Target, a DUF1797 family protein from Bacillaceae: MNQQEVKNILMNLQNKQYIESDITHTFSENNTAVFSVKYLKNDQTFEVIQIETNSLQRFDNVDSAVHCINNLIAK

Starting antibody Fv, heavy and light variable domains: VH: QVQLQQSGAELVRPGTSVKMSCKAAGYTFTFYYMGWIKQRPGHGLEWIGDINPRNGKTNYNEKFKVKATLTADTSSVTAYMQLSSLTSEDSAIYYCTRVLALLNIYWGQGTLVTVSA VL: DIVMTQSPSSLAMSVGQKVTLSCKSSQSLQSSYPSDNNLAWYQQKPGQSPKMLVYFASTRASGVPDRFIGSGSGTDFTLTISSVQAEDLADYFCQQFLQRPPTFGAGTKLELK

A model of the two together, with the target as the first chain:
């Protein structure tokens, strides 16, 4: 998945302002979920979750979140 | 909706062991660590440890490393904690929690353990 | 271990009053990148399990009323209840989530006058 595809996913999460529940996108490798991302509309914040380490990072802009995700994909 | 259903209260003798369960529902069990927390009146909340259900890897508070053993069974969607060599100091309410980044977002109802001679 | 100190230990308030609870850590809870304060607040009503109110010092958990306001940074944190309701009578705990073992304050008991 390239950088623009990641950005499109994140911008779509950001633009779904009429949905009540937070929507998460899960990224998988070899049928095993690796990380997920969601957007918290009230806080205007992306949360990036690494499943293996159970860690969470948050970002207040799409470009920072894209950078984090691209580093996770890059092996 | 996320639910954590814990096993019932235990009345046990000193020197014995007890094993309690935490059955999870409403989320993907392998996506989150399961944490365990002890609460005694006057001693607040103490983190015992957590387990990654996906691979069984555990992290223990050094205070509980000998006392507690954490396991998880993905087929039954249940986490377990065993407490060994019980003393009166182990009388407490024990909670399981669904954990993200050491945050305890969802809590079970608690299992009361009473250690009495 | 990071020591968490809460004050006051108890507080009696009337409905509608503003309440401020203090939580201090023995070391900074601020992470380097991204920079966030790794502090959470929990509410525990009598006979119930704790419930998370706030995380990252100031972010309200889902379904938590706007009257619960977390603030602070570094080592000094507050939870403010802007207009106390009867249902807010509970124990309140802060927790650091910067590192293992995560540690909790001893709590503040909020009572109705």
């Amino acid at each position: 998945m390239n950088q623009q595809e990641v950005k499109n996913i994140l911008m779509n999460l950001q633009n779904k302002q009429y949905i009540e529940s937070d929507i998460t996108h899960t990224f998988s490798e070899n049928n095993t979920a690796v990380f997920s991302v969601k957007y918290l509309k009230n806080d205007q914040t992306f949360e990036v979750i690494q499943i293996e380490t159970n860690s969470l990072q948050r970002f207040d802009n799409v470009d920072s979140a894209v950078h984090c995700i691209n580093n996770l994909i890059a092996k | 909706q996320v639910q954590l259903q814990q096993s019932g209260a235990e009345l046990v003798r000193p020197g014995t062991s007890v094993k309690m369960s935490c059955k999870a529902a409403g989320y993907t069990f392998t996506f989150y660590y399961m944490g365990w927390i002890k609460q005694r009146p006057g001693h607040g909340l103490e983190w015992i440890g957590d387990i990654n259900p996906r691979n069984g890897k555990t992290n223990y508070n050094e205070k509980f490393k000998v006392k507690a053993t954490l396991t998880a069974d993905t087929s039954s969607v249940t986490a377990y904690m065993q407490l060994s060599s019980l003393t009166s100091e182990d009388s407490a309410i024990y909670y399981c929690t669904r954990v993200l980044a050491l945050l305890n977002i969802y809590w079970g109802q608690g299992t009361l353990v009473t250690v009495s001679a | 271990d990071i020591v968490m100190t809460q004050s006051p230990s108890s507080l009696a308030m009337s409905v509608g009053q503003k309440v401020t609870l203090s939580c201090k850590s023995s070391q900074s809870l601020q992470s380097s990148y991204p920079s966030d304060n790794n502090l959470a607040w929990y509410q525990q009503k009598p006979g119930q399990s704790p419930k998370m109110l706030v995380y990252f010092a100031s972010t309200r958990a889902s379904g938590v009323p706007d009257r619960f306001i977390g603030s602070g940074s570094g080592t000094d944190f507050t939870l403010t209840i802007s207009s106390v309701q009867a249902e807010d009578l509970a124990d309140y705990f802060c927790q650091q989530f910067l590192q293992r073992p995560p540690t909790f304050g001893a709590g503040t008991k909020l009572e109705l006058k």

The site centred on a short helical segment of the target (Ile51 to Thr53) and the strand following it (Asn54 to Arg58), with Ala33, Glu47 and Ile49 on other strands. The antibody's heavy loops met the helical segment and the start of the strand, while its light chain lay over Leu56, Arg58 and Glu47.

All structures and binding effects described here were computed, not measured. Residues are numbered sequentially along each chain, and those labelled heavy or light belong to the antibody. Each round was compared with the working design, the best obtained up to that point.

## Round 1

The edits were heavy Arg54→Gly + light Pro34→Leu. The arginine had rested against target Thr32 and hydrogen-bonded to the backbone of Ala33, and the proline had touched target Gln57.

The variant was predicted to bind far worse and could not be placed reliably on the target. Glycine cannot supply a side-chain hydrogen bond, and removing proline may have loosened CDR-L1, so either edit could have been responsible.

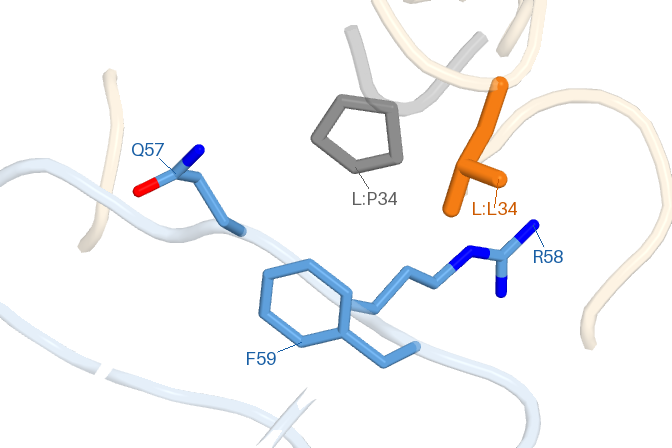
Light Pro34→Leu near target Gln57, Arg58 and Phe59, with the variant laid onto the earlier pose (old side chain gray, new orange, target residues blue). Each close-up shows one of several predicted models, with close polar atoms joined by dashes; a bond that most other predictions lack is treated as absent in the text.

## Round 2

Heavy Ala101→Trp + light Phe56→Gln altered two residues lying on target Leu56. The alanine also touched target Ser55 and made backbone hydrogen bonds with Asn54, while the phenylalanine also lay against target Arg58.

A large predicted loss followed, with no dependable binding geometry. Tryptophan may have been too bulky where the two backbones met, and glutamine offered less nonpolar surface than the ring it replaced.

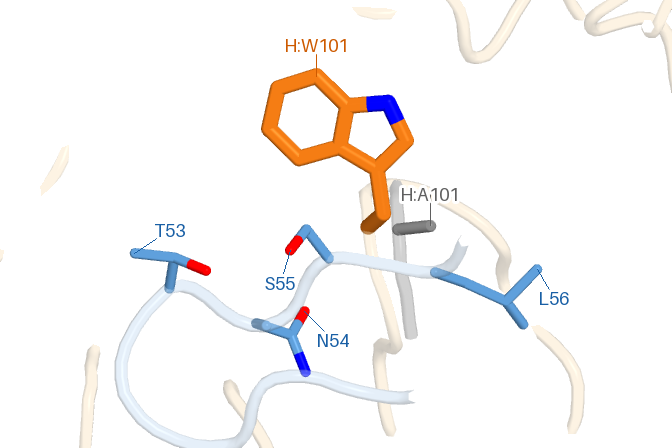
Heavy Ala101→Trp beside target Asn54, Ser55 and Leu56, with the variant laid onto the earlier pose.

## Round 3

This round combined heavy Arg54→Lys + heavy Val99→Ile + light Phe56→Asn. The old residues had, respectively, bonded to the target Ala33 backbone, made a backbone hydrogen bond to target Asn54, and covered target Leu56 and Arg58.

The combination was far inferior by the score, and its placement was uncertain. Lysine keeps arginine's charge but not its reach or multiple donor groups, and asparagine again removed the aromatic ring. The effect of isoleucine could not be separated from these.

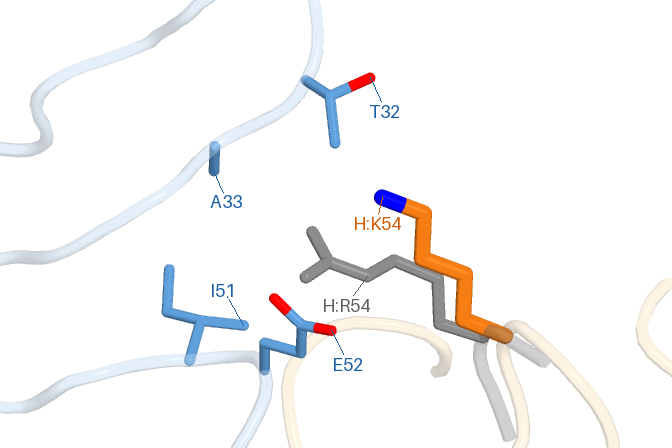
Heavy Arg54→Lys near target Thr32, Ala33 and Glu52, with the variant superimposed on the earlier pose.

## Round 4

Heavy Tyr32→Leu + heavy Tyr33→Asn changed neighbouring CDR-H1 residues. Tyr32 only grazed target Asn54, whereas Tyr33 lay on target Thr53 and Asn54 and hydrogen-bonded to the Glu52 backbone.

The pair was predicted to bind worse, and no trustworthy complex emerged. Losing the ring at heavy 33, the more engaged position, was the likelier cause.

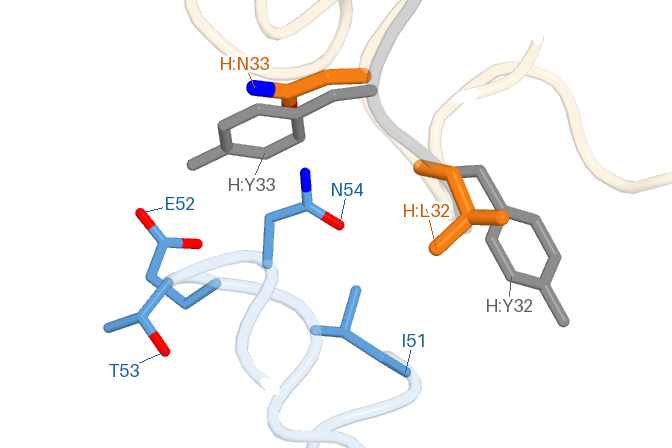
Heavy Tyr32→Leu + heavy Tyr33→Asn beside target Glu52, Thr53 and Asn54.

## Round 5

The edits were heavy Phe31→Glu + heavy Tyr33→Phe. Phe31 had covered target Thr26, Ala33 and Ile51, and Tyr33 had its contacts with target Glu52 to Asn54.

This was a predicted gain, and the variant became the working design. Heavy Glu31 still touched target Ala33 and Ile51, and heavy Phe33 stayed on Thr53 and Asn54. The Thr26 contact, the hydroxyl's hydrogen bond and the packing of light Asp36 on target Arg58 all disappeared. These losses did not explain the gain, but suggested that the hydroxyl was dispensable.

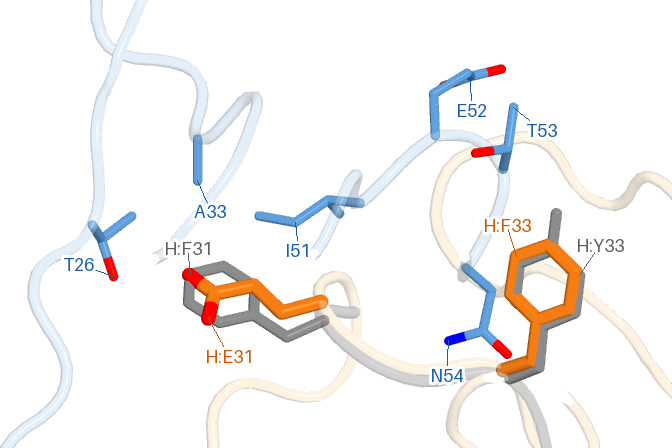
Heavy Phe31→Glu + heavy Tyr33→Phe with target Thr26, Ala33 and Ile51 to Asn54.

## Round 6

Heavy Arg54→Ser + light Thr59→Arg replaced two hydrogen-bonding residues, whose target partners were the Ala33 backbone and Arg58, respectively.

Predicted binding fell sharply, and the pose was unresolved. Serine was probably too short to reach Ala33, and the new arginine may have been repelled by target Arg58.

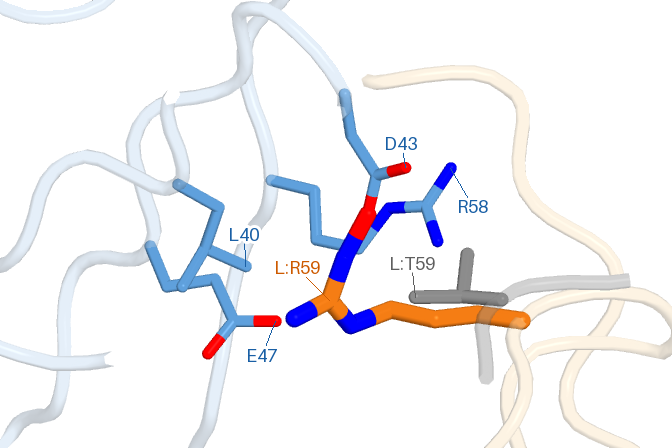
Light Thr59→Arg near target Asp43, Glu47 and Arg58.

## Round 7

Next came heavy Glu31→Ser + heavy Phe33→Trp. The glutamate had touched target Ala33 and Ile51, and the phenylalanine target Thr53 and Asn54.

By the score, the variant was far inferior, and it lacked a reliable pose. Serine may have fallen short of Ile51, or the larger indole ring may not have fitted against the helical segment.

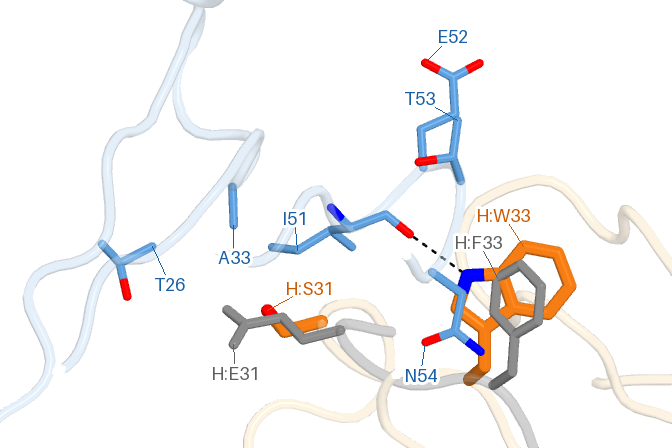
Heavy Glu31→Ser + heavy Phe33→Trp near target Ala33, Ile51, Thr53 and Asn54.

## Round 8

The edits were heavy Asn55→Thr + light Tyr55→Arg + light Thr59→Ser. The asparagine had no stable contact. The tyrosine, a framework residue, touched and hydrogen-bonded to target Glu47, and the threonine bonded to target Arg58.

The variant was predicted to bind better and was carried forward. Light Arg55 formed a salt bridge with target Glu47, light Ser59 kept the bond to Arg58, and heavy Thr55 brushed target Glu52. Pairing a positive charge with Glu47 was the most plausible source of the gain, although it was not tested alone.

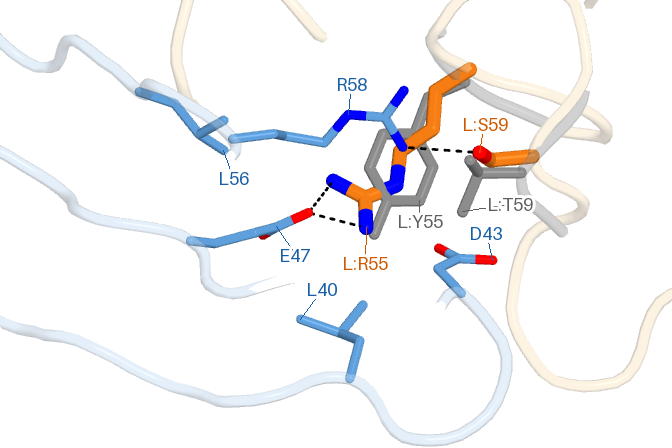
Light Tyr55→Arg + light Thr59→Ser with target Asp43, Glu47 and Arg58.

## Round 9

Heavy Leu100→Phe + light Phe56→Asp changed the cover over target Leu56. The leucine also packed against target Ile49 and Asn54, and the phenylalanine against target Arg58.

The result was a large predicted loss without a well-defined complex. Aspartate could in principle pair with Arg58, but would put a charge against nonpolar Leu56. A rigid ring at heavy 100 may also have fitted less well than leucine.

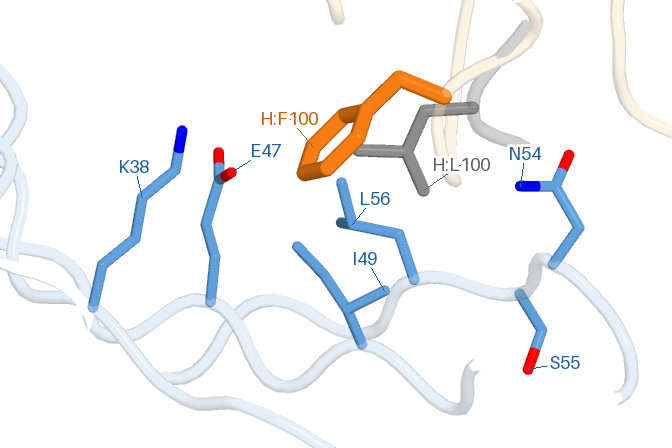
Heavy Leu100→Phe near target Ile49, Asn54 and Leu56, with the variant laid onto the earlier pose.

## Round 10

This round paired heavy Phe33→Asn + light Pro34→Met. In the working design, the phenylalanine lay on target Glu52, Thr53 and Asn54, and the proline on target Gln57, Arg58 and Phe59.

The variant was inferior by the score. Heavy Asn33 touched only target Asn54, and light Met34 shifted to target Arg58, Phe59 and Asp60. Light Ser59 exchanged its partner, target Arg58, for Asp43. Reduced coverage of the helical segment probably contributed, consistent with round 4.

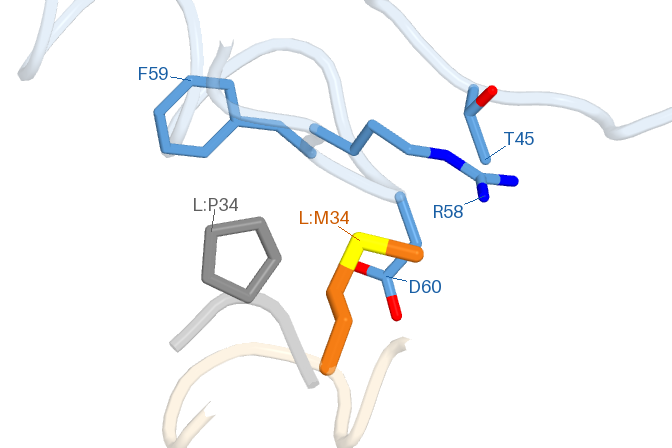
Light Pro34→Met near target Arg58, Phe59 and Asp60, with the old binder laid onto the new pose.

## Round 11

The edits were heavy Thr30→Asp + heavy Ala101→Asn. The threonine made only marginal contact with target Ile51. The alanine touched target Leu56 and was held to Asn54 by backbone hydrogen bonds.

The pair was superior by the score and became the working design. Heavy Asp30 remained marginal. Heavy Asn101 kept the backbone-to-backbone bond with target Asn54, though not the second bond. It also packed on target Ser55 and Leu56 and added a hydrogen bond to the Leu56 backbone. A compact amide suits the exposed edge of a strand, making this the likelier contributor.

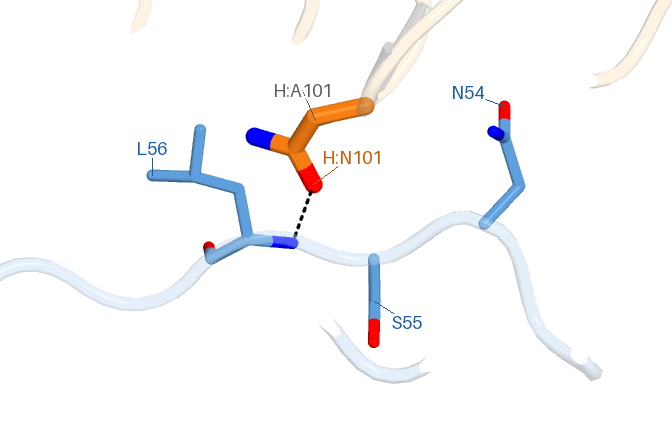
Heavy Ala101→Asn against target Asn54, Ser55 and Leu56.

## Round 12

Heavy Glu31→Arg + heavy Phe33→Ile replaced the residues resting on target Ile51 and on target Glu52 to Asn54, respectively.

Binding was predicted to be much worse, and no pose could be assigned with confidence. Branched isoleucine probably could not reproduce the ring's flat contact, and the charge reversal at heavy 31 may have added to the loss.

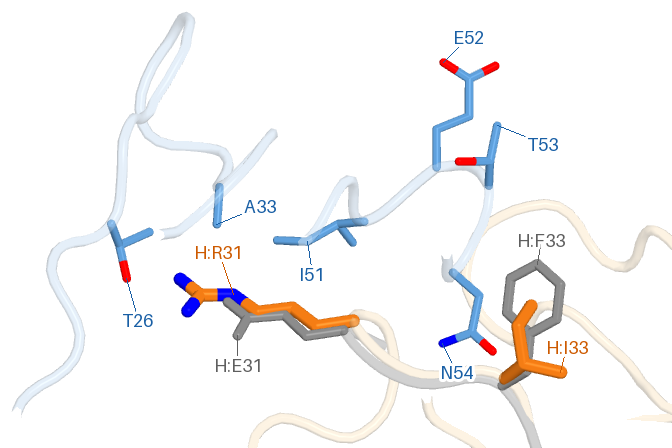
Heavy Glu31→Arg + heavy Phe33→Ile near target Ile51 to Asn54, with the variant superimposed on the earlier pose.

## Round 13

The edits were heavy Tyr32→Lys + heavy Phe33→Tyr. Tyr32 had skimmed target Asn54, and Phe33 had covered target Glu52 to Asn54.

A large predicted loss resulted. Heavy Lys32 made no lasting contact. Heavy Tyr33 regained the bond to the target Glu52 backbone but packed only on Asn54. Heavy Glu31 also lost target Ile51, and heavy Arg54 lost its bond to Ala33. Because the starting design had accommodated Tyr33, the lysine may have disturbed the loop, though neither edit was isolated.

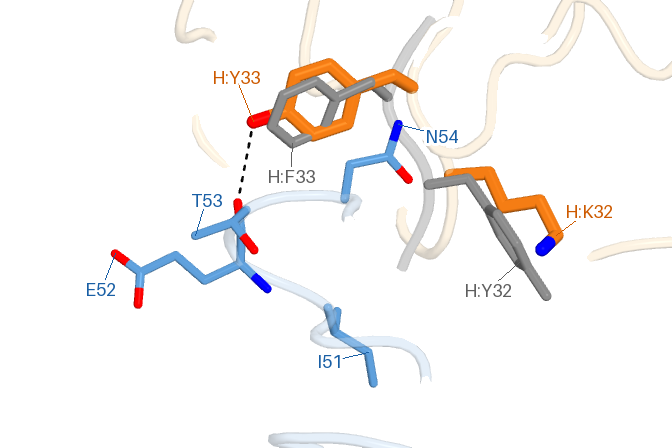
Heavy Tyr32→Lys + heavy Phe33→Tyr beside target Ile51 to Asn54.

## Round 14

Light Pro34→Trp + light Phe56→Ala changed two neighbours of target Arg58. The proline also touched target Phe59, and the phenylalanine target Leu56.

The variant was predicted to bind far worse, with no settled position on the target. Alanine would leave Leu56 and Arg58 less covered, and tryptophan may have crowded or reshaped CDR-L1.

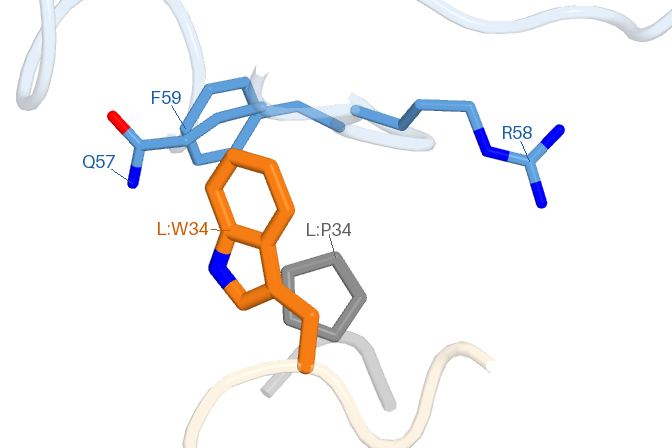
Light Pro34→Trp near target Gln57, Arg58 and Phe59, with the variant laid onto the earlier pose.

## Round 15

This round combined heavy Leu100→Phe + light Arg55→Asn + light Phe56→Leu. The leucine had packed on target Ile49, Asn54 and Leu56, the arginine had salt-bridged target Asp43 and Glu47, and the phenylalanine had covered target Leu56 and Arg58.

The score placed the variant far below the working design, and its pose was unreliable. Neutral asparagine could not form the salt bridges, and both nonpolar contacts changed shape, so any of the three edits may have contributed.

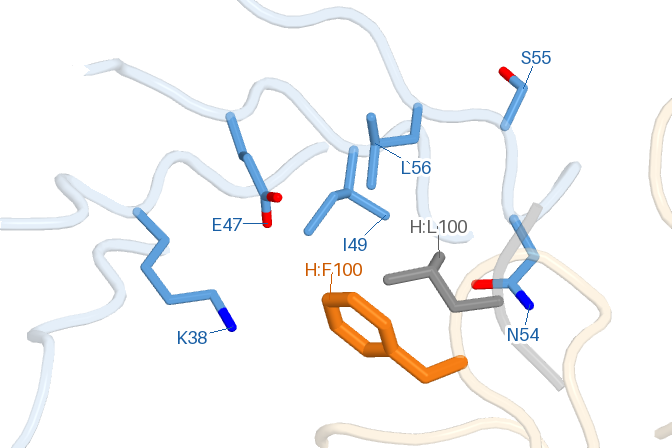
Heavy Leu100→Phe near target Ile49, Asn54 and Leu56.

## Round 16

The edits were heavy Asp30→Ala + heavy Glu31→Met + light Pro34→Val. Both acidic residues touched target Ile51, the aspartate only lightly, and the proline lay on target Arg58 and Phe59.

This was a large predicted loss. Heavy Met31 still reached Ile51, but heavy Ala30 and light Val34 made no stable contact, and heavy Arg54 lost its bond to target Ala33. Extra hydrophobicity beside Ile51 apparently did not offset the loosening at both ends of the interface.

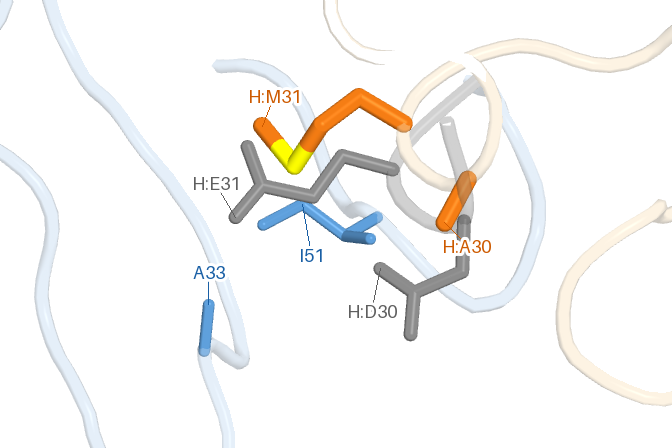
Heavy Asp30→Ala + heavy Glu31→Met near target Ala33 and Ile51.

## Round 17

Heavy Ile105→Glu + light Tyr33→Ser changed two residues that had no persistent target contact in the working design.

The variant was predicted to bind better and was retained. Neither new residue engaged the target. Elsewhere, heavy Asn52 regained a bond to the target Glu52 backbone, and heavy Asn101 gained a further backbone bond to Asn54. Light Ser59 switched from target Arg58 to Asp43, and light Pro34 left Phe59. The effect was presumably indirect, perhaps a small repositioning of the loops.

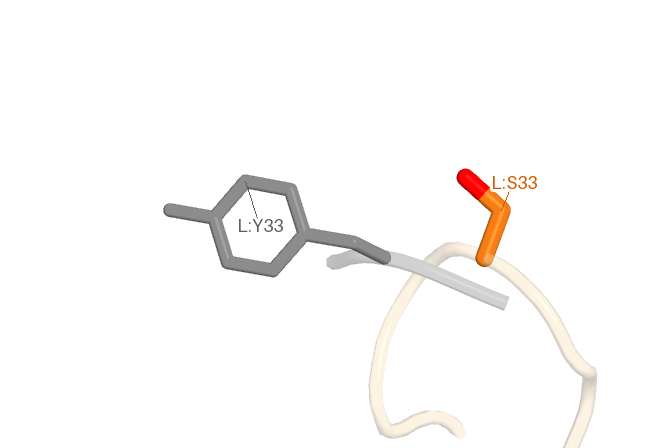
Light Tyr33→Ser, with no target residue close enough to be drawn.

## Final design

The round 17 variant was the best overall: VH: QVQLQQSGAELVRPGTSVKMSCKAAGYTFDEYFMGWIKQRPGHGLEWIGDINPRTGKTNYNEKFKVKATLTADTSSVTAYMQLSSLTSEDSAIYYCTRVLNLLNEYWGQGTLVTVSA VL: DIVMTQSPSSLAMSVGQKVTLSCKSSQSLQSSSPSDNNLAWYQQKPGQSPKMLVRFASSRASGVPDRFIGSGSGTDFTLTISSVQAEDLADYFCQQFLQRPPTFGAGTKLELK

It carried heavy Thr30→Asp + Phe31→Glu + Tyr33→Phe + Asn55→Thr + Ala101→Asn + Ile105→Glu, together with light Tyr33→Ser + Tyr55→Arg + Thr59→Ser. It was predicted to bind far better than the starting antibody, and its interface was modelled with confidence.

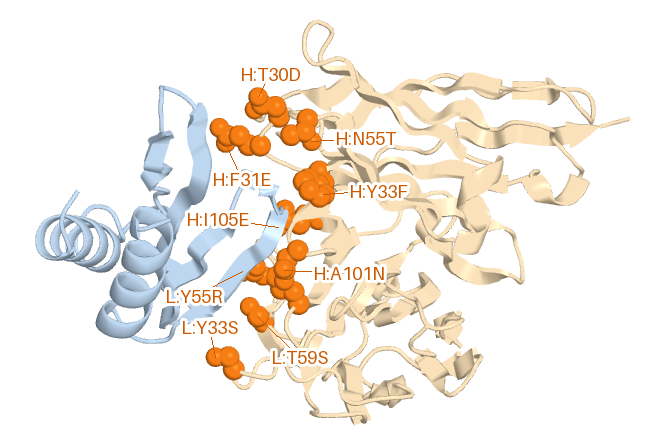
The final complex, with the target pale blue, the binder pale orange and side chains that differ from the start as orange spheres.

## What the predictions favored

Every round changed several residues, so preferences at single positions remain inferences. Along the target's Asn54 to Leu56 strand, the predictions favored backbone hydrogen bonds from heavy Val99 and heavy 101, with a compact amide at 101 reaching the Leu56 backbone. They also favored nonpolar cover from heavy Leu100 over target Ile49 and Leu56, and from light Phe56 over Leu56 and Arg58.

At the helical segment, the preferred arrangement placed a phenyl ring at heavy 33 on target Thr53 and Asn54, with heavy Glu31 against Ile51. Heavy Asn52 and the long heavy Arg54 bonded to the target backbone at Glu52 and Ala33, respectively. On the light side, complementary polar groups were favored: Arg55 for target Glu47, Asp36 for target Arg58, and a small hydroxyl at 59 for target Asp43 or Arg58.

The changes to avoid were those seen only in predicted losses. These included any tested replacement of heavy Arg54, heavy Tyr32, light Pro34 or light Phe56, bulky aromatics at heavy 100 or 101, asparagine, isoleucine or tryptophan at heavy 33, and arginine at light 59 beside target Arg58.